The binder covers a helical face of a bacterial DUF4442 domain-containing protein, where leucines and a tryptophan form a nonpolar patch bordered by arginines and lysines.

The target's sequence: MISRAVKTNRLVRLFGLTKVPMIWYCRPRVIEHNDEKIEIRMPLKRRTKNHLGSMYFGVLAVGADITGGFLAMNPIQESGRNIALIFKDFKADFLKRPEGDVHFICKDGLAIKELVNQVAHSTERHNYTLSIEAIVPSISSDVVARFELTLSLKDKT

The starting design, a minibinder of 67 residues: MPVSKKELKKLIKKNEKKFKKKFKGSEAMELFRRISRIFLDYLEEDGDIDEEEVNEVFEGAKELASN

In silico complex, binder last:
């Protein structure tokens, strides 16, 4: 039996390779994934650095995007419905320079489950604003960036 | 260690055997063929891929096809 984090990591890599080459280029790794939480590590490499040696803010946006999106994947699949997902908006606060591998954490899994339950068999679009925190655990537990992404779901079944 | 084109073709064939053993549908094999083409094109464009990465993607495809 393989862990959910390993299964999700394989799907993130497959999705990047086949659908969104920019995600593949960043080579993210899923560290933890359960019903409540997902944690994704974005490596600090030459390909992900800005001109100052910190992680490029566009890569931080990719990290936030996939963290929110893949936390929603299991509830949507488990619903058995054809639910369309978009992010309605994206807000970022950059607090400290990310000078190592960045871990993106979203703890809104149960709220997303509830959102999917409300959307399933509904004719209306439902929204929920996710909170995502970025840390560099090799340096400290301090939050280096915060993101708010509004998840917008509609049952198209 | 990045794989050569020759090594990639061997990995594709090895994963093909695993895929056929588990899956019958033409849709599952179509996904397998698409991944294989993308890997070969990526390597032709001087992209670096190692064996672990190749296997991770094909395992993801098996997970997707199983559900």
């Amino acid at each position: 039996m393989i862990s959910r984090a390993v299964k999700t990591n394989r799907l993130v890599r497959l999705f990047g390779l086949t659908k969104v080459p920019m995600i593949w280029y960043c080579r993210p790794r899923v560290i933890e994934h359960n019903d409540e939480k997902i944690e994704i590590r974005m490596p600090l490499k030459r390909r992900t650095k800005n001109h100052l040696g910190s992680m490029y803010f566009g890569v931080l946006a990719v990290g936030a995007d996939i963290t929110g999106g893949f936390l929603a994947m299991n509830p949507i699949q488990e619903s058995g419905r054809n639910i369309a997902l978009i992010f309605k908006d994206f807000k970022a606060d950059f607090l400290k320079r990310p000078e190592g591998d960045v871990h993106f954490i979203c703890k809104d899994g149960l709220a997303i489950k509830e959102l999917v339950n409300q959307v399933a068999h509904s004719t209306e679009r439902h929204n929920y604003t996710l909170s995502i925190e970025a840390i560099v655990p090799s340096i400290s537990s301090d939050v280096v960036a915060r993101f708010e992404l509004t998840l917008s779901l509609k049952d198209k079944t | 260690m990045p794989v050569s084109k020759k090594e990639l073709k061997k990995l594709i064939k090895k994963n093909e055997k695993k895929f056929k053993k588990k899956f019958k549908g033409s849709e599952a094999m179509e996904l397998f063929r698409r991944i294989s083409r993308i890997f070969l094109d990526y390597l032709e464009e001087d992209g670096d891929i190692d064996e672990e990465e190749v296997n991770e993607v094909f395992e993801g495809a098996k997970e997707l096809a199983s559900n």

All structures and binding outcomes described here come from computational prediction, and none has been measured.

In the starting design, I35, I38, F39 and Y42 of the binder's second helix, with V57 of its third, cover target L14, L17, T18 and W24. Binder glutamates E53, E56, E59 and E63 pair with target arginines. This design is the first baseline, and a mutant replaces the baseline only by outperforming it.

Changing E to M at position 53 is predicted to leave binding about the same. In the third helix, E53 forms a salt bridge with target R27, whereas methionine lies against target W24 and R27. Elsewhere, binder D48, E52 and E56 gain polar contacts with target R47, R29 and N9, respectively. Gains and loss may roughly cancel, and the baseline keeps its glutamate.

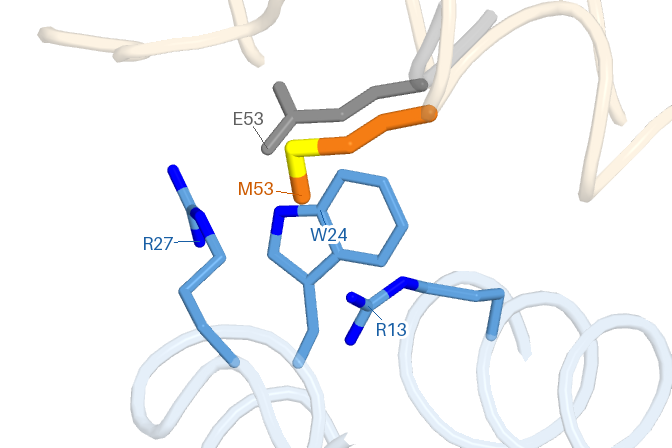
E to M at position 53, with the old side chain gray, the new one orange and target R13, W24 and R27 blue. Each close-up shows one of several predicted models, with close polar atoms joined by dashes; a bond that most other predictions lack is treated as absent in the text.

I to W at position 35 is predicted to diminish binding. The isoleucine, in the second helix, rests on target L14, but the mutant has no dependable placement on the target. A rigid double ring may be too bulky for this spot.

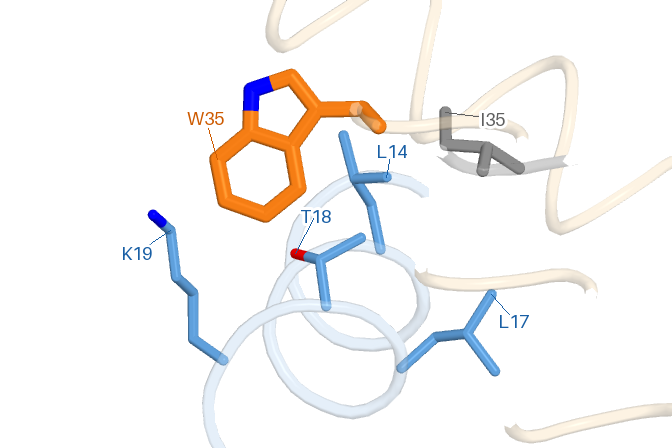
I to W at position 35, overlaid on the baseline's pose, with target L14, L17, T18 and K19.

With D to W at position 48, predicted binding diminishes. D48 sits in the loop between the second and third helices and hydrogen-bonds to target R27 through its backbone. The mutant's position on the target is uncertain. Even a backbone contact can depend on the side chain, which influences the shape a loop adopts.

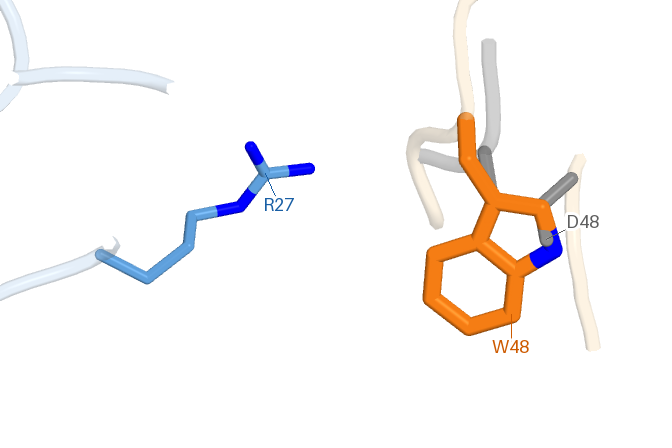
D to W at position 48, beside target R27.

The mutant with E to Y at position 53 is predicted to bind less well. Tyrosine trades the salt bridge to target R27 for packing against target R13, W24 and R27. The binder's loop gains contacts, but its E56 loses salt bridges to target R13 and R29, and its V57 leaves target L17. Accommodating the ring seems to come at its neighbors' expense.

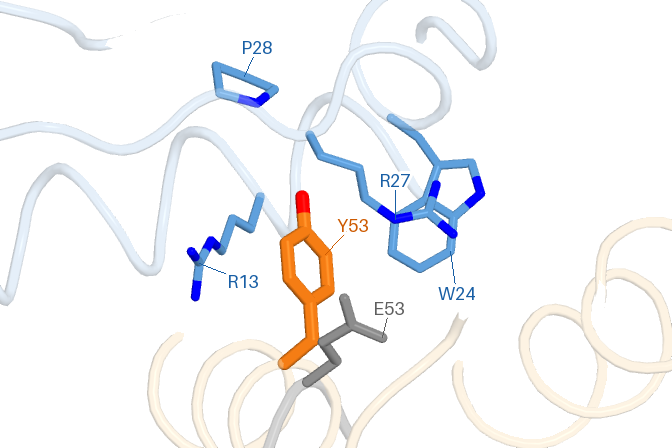
E to Y at position 53, among target R13, W24, R27 and P28.

L to F at position 64 makes little difference to predicted binding. Near the end of the third helix, both side chains only graze target L11 and L14. The larger ring adds no evident packing, and leucine stays.

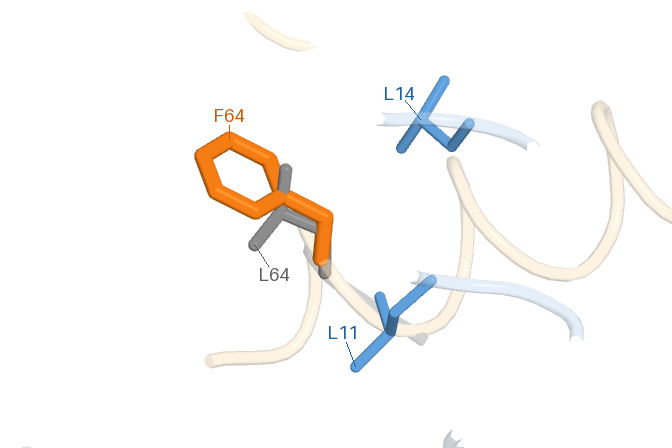
L to F at position 64, with target L11 and L14.

Changing F to Y at position 39 is expected to diminish binding. The phenylalanine reaches from the second helix to target L17, while the mutant yields no reliable bound arrangement. Tyrosine adds only a hydroxyl, which may be costly to bury in nonpolar surroundings without a hydrogen-bond partner.

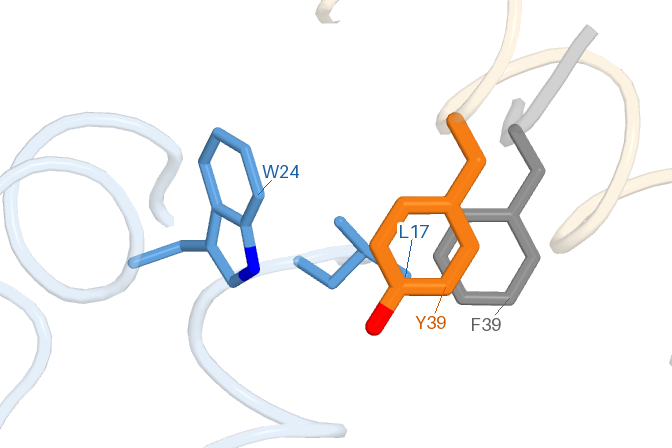
F to Y at position 39, with target L17 and W24.

D to Y at position 48 is predicted to diminish binding. The baseline's backbone bond to target R27 gives way to a complex too uncertain to interpret. Tryptophan and tyrosine fare alike here, suggesting that the loop prefers aspartate's small size, its charge or both.

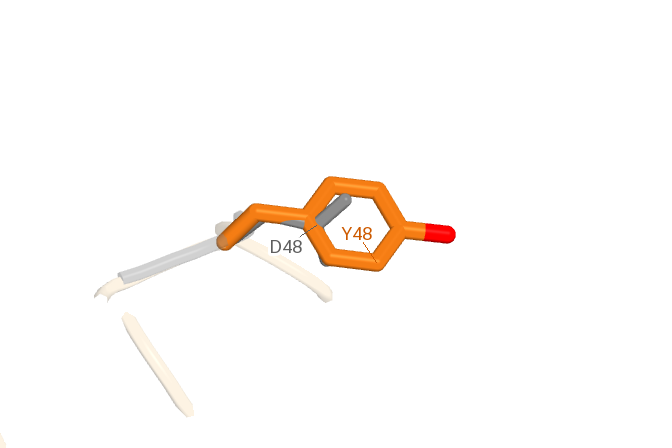
A close-up of D to Y at position 48.

Y to R at position 42 is predicted to boost binding. The tyrosine, in the second helix, lies against target W24 and hydrogen-bonds to target R27; arginine instead leans on target P21. Binder D48 gains a salt bridge with target R47, while binder E63 stops packing against target K7. A positive residue is a surprising fit for so basic a surface, but arginine's long stem can serve as a nonpolar contact, and the change may let the nearby loop settle differently. This mutant becomes the baseline.

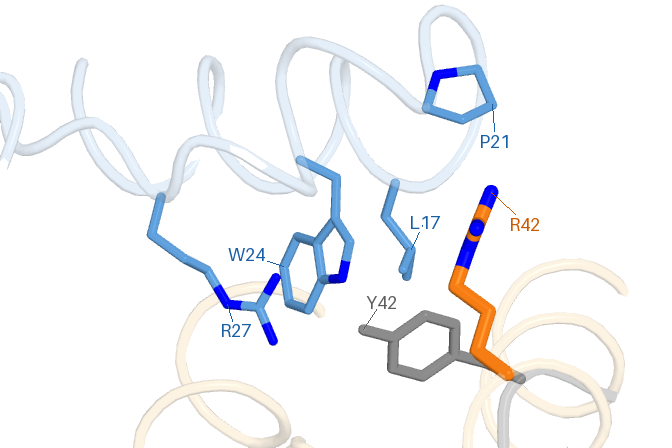
Y to R at position 42, with target L17, P21, W24 and R27.

Together, F to I at position 39 and E to S at position 63 diminish predicted binding. F39 now covers target L17 and W24, whereas isoleucine only brushes L17. In the third helix, E63 skims target I2, K7 and R10, and serine makes no lasting contact. Despite some new packing elsewhere, binder V57 loses target R13 and L14. Poorer coverage of the nonpolar patch is a plausible cause, though the two changes cannot be judged separately.

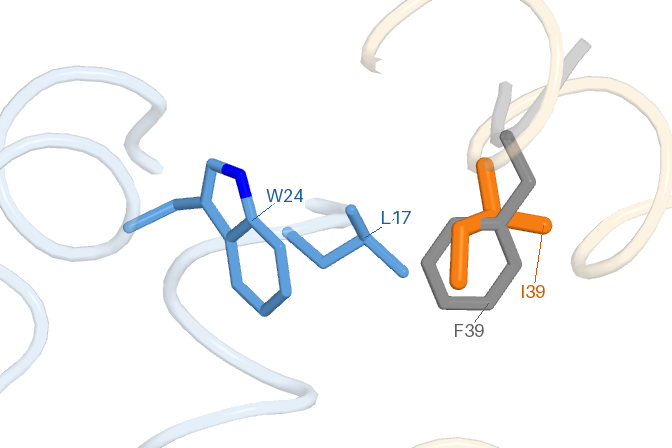
F to I at position 39, with target L17 and W24.

Pairing S to A at position 36 with E to D at position 63 leaves predicted binding essentially unchanged. Neither residue at 36, in the second helix, holds a contact with the target. Aspartate at 63 turns a glancing approach into a salt bridge with target R10, but such bridges at an interface's edge often add little because water competes for the charges. Neither change is kept.

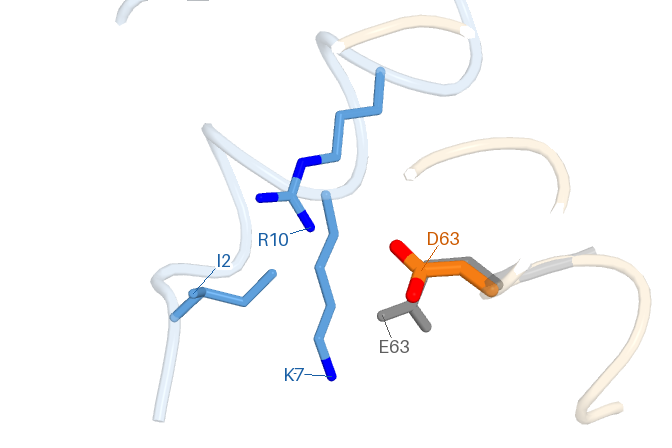
E to D at position 63, with target I2, K7 and R10.

I to N at position 49 is predicted to diminish binding sharply. This loop isoleucine only lightly touches target W24 and R27. Asparagine hydrogen-bonds to R27, and neighboring binder D48 exchanges its backbone bond to that arginine for a salt bridge. New polar contacts can look attractive, yet here they may signal a loop that has lost the shape isoleucine supports.

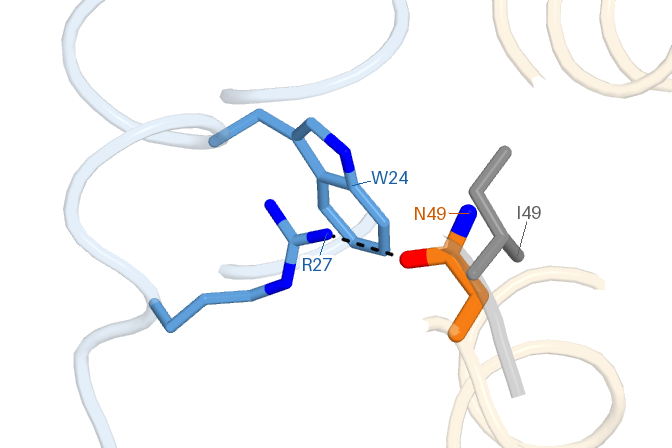
I to N at position 49, beside target W24 and R27.

For E to K at position 56, the prediction is greatly diminished binding. From the third helix, E56 forms salt bridges with target R13 and R29; the lysine mutant cannot be placed with any certainty. Reversing the charge probably turns attraction to those arginines into repulsion.

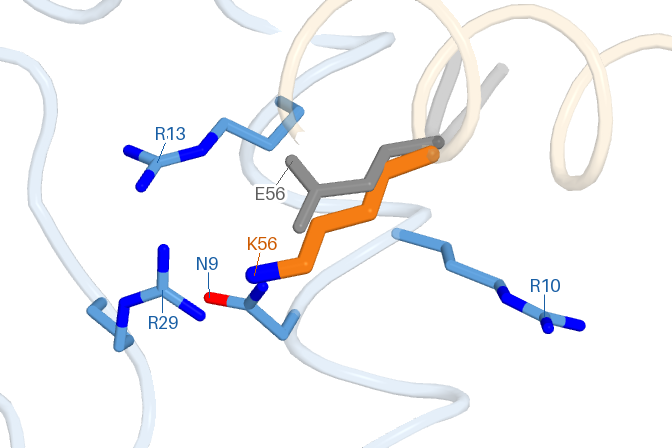
E to K at position 56, with target N9, R10, R13 and R29.

E to M at position 53, now made alongside binder R42, is predicted to boost binding. The glutamate's salt bridges to target R13 and R27 are replaced by packing against target W24 and R27, and binder E56 gains a hydrogen bond to target N9. Flexible methionine suits an aromatic face and an arginine stem. The same change is neutral in the starting design despite similar contacts, so its value appears to depend on the residue at 42. M53 joins the baseline.

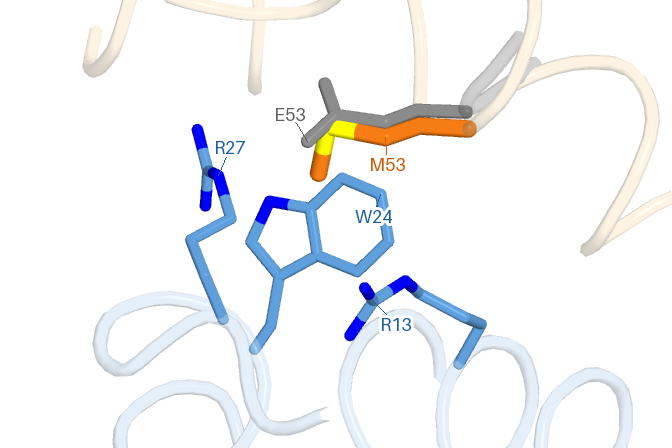
E to M at position 53, with target R13, W24 and R27.

Changing A to L at position 61 diminishes predicted binding. Either residue, in the third helix, makes only marginal contact with target L14. The differences lie elsewhere: binder R34 and I38 lose their hold on target T18, while binder I35 and the loop gain contacts. The extra bulk may shift the second helix.

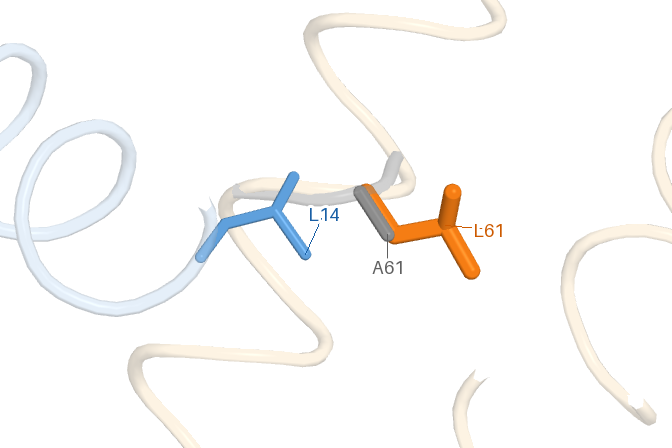
A to L at position 61, near target L14.

A boost in binding is predicted for I to L at position 38. Both isomers sit against target L17 and T18 from the second helix, so the local contacts do not explain it. In the binder's loop, D46 gives up a salt bridge with target R27 and settles against target Y25, while the G47 backbone bonds to R27. Binder R42 leaves target P21. Leucine's different branching may allow the loop to seat better, and the change is carried forward.

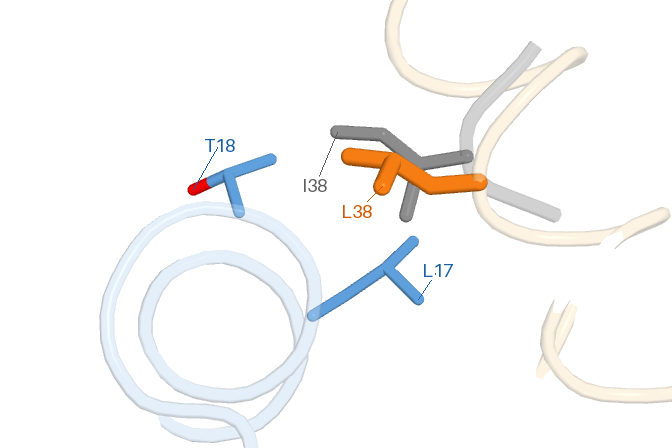
I to L at position 38, with target L17 and T18.

I to V at position 49 is predicted to diminish binding by a wide margin. In this baseline the isoleucine rests on target W24, and valine, one carbon smaller, keeps no consistent contact. Binder D46 also loses target Y25 and R47, and binder G47 loses its bond to target R27. As with asparagine, the loop's contacts rearrange, suggesting that isoleucine's full nonpolar bulk anchors it.

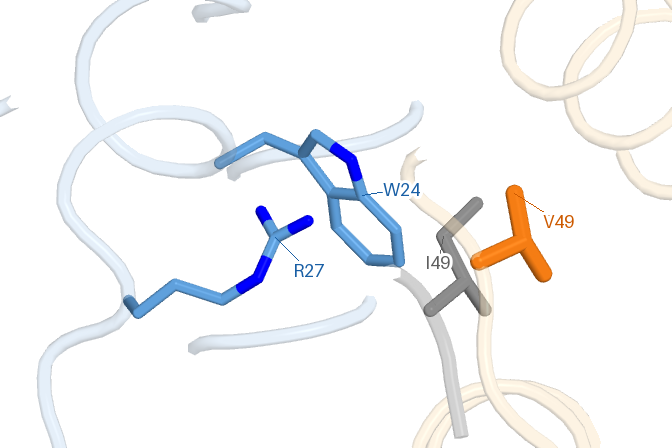
I to V at position 49, with target W24 and R27.

The mutant combining F to L at position 39 and A to L at position 65 is predicted to boost binding. Leucine at 39 preserves the packing against target L17 and W24, while position 65, in the third helix, has no regular target contact before or after. Binder E56 and L64 gain packing with target R13 and L11, respectively, and binder E63 pairs with target R10, although binder V57 leaves target W24. The third helix may sit more snugly, but neither change can take sole credit. Both are kept.

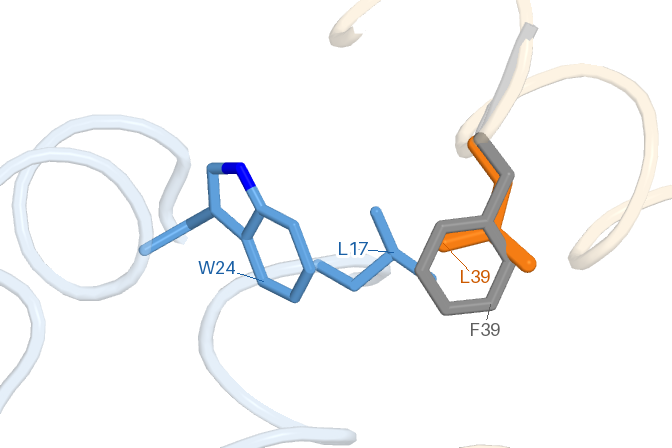
F to L at position 39, with target L17 and W24.

This mutant is the best design overall, predicted to bind far better than the start. It carries I to L at position 38, F to L at 39, Y to R at 42, E to M at 53 and A to L at 65.

Its sequence: MPVSKKELKKLIKKNEKKFKKKFKGSEAMELFRRISRLLLDRLEEDGDIDEEMVNEVFEGAKELLSN

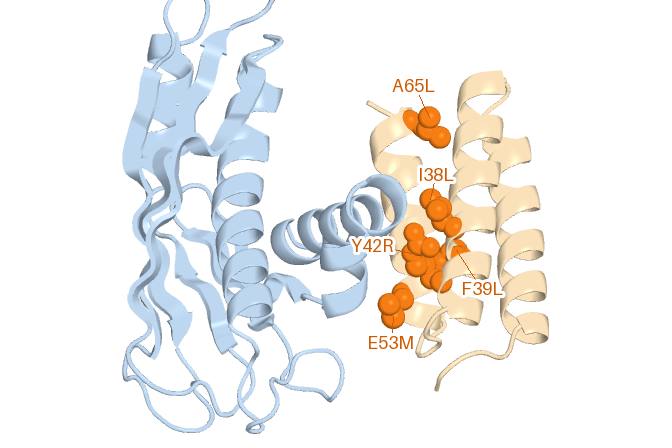
The whole final complex, with the target pale blue, the binder pale orange and side chains that differ from the start as orange spheres.

Against this target, the predictions favor aliphatic side chains and methionine over the nonpolar patch: binder I35, L38, L39, M53 and V57 cover target L14, L17, T18 and W24, with arginine preferred to tyrosine at binder position 42. They favor a loop that keeps isoleucine at 49 against target W24, offers its backbone to target R27, and presents aspartates at 46 and 48 to target R47. Along the third helix, they favor acidic residues facing the target's arginines, especially binder E56 opposite target R13 and R29. They disfavor a positive charge at binder position 56, a smaller or polar residue at 49, tryptophan at 35, large aromatics at 48, tyrosine at 39 or 53, and leucine in place of alanine at 61.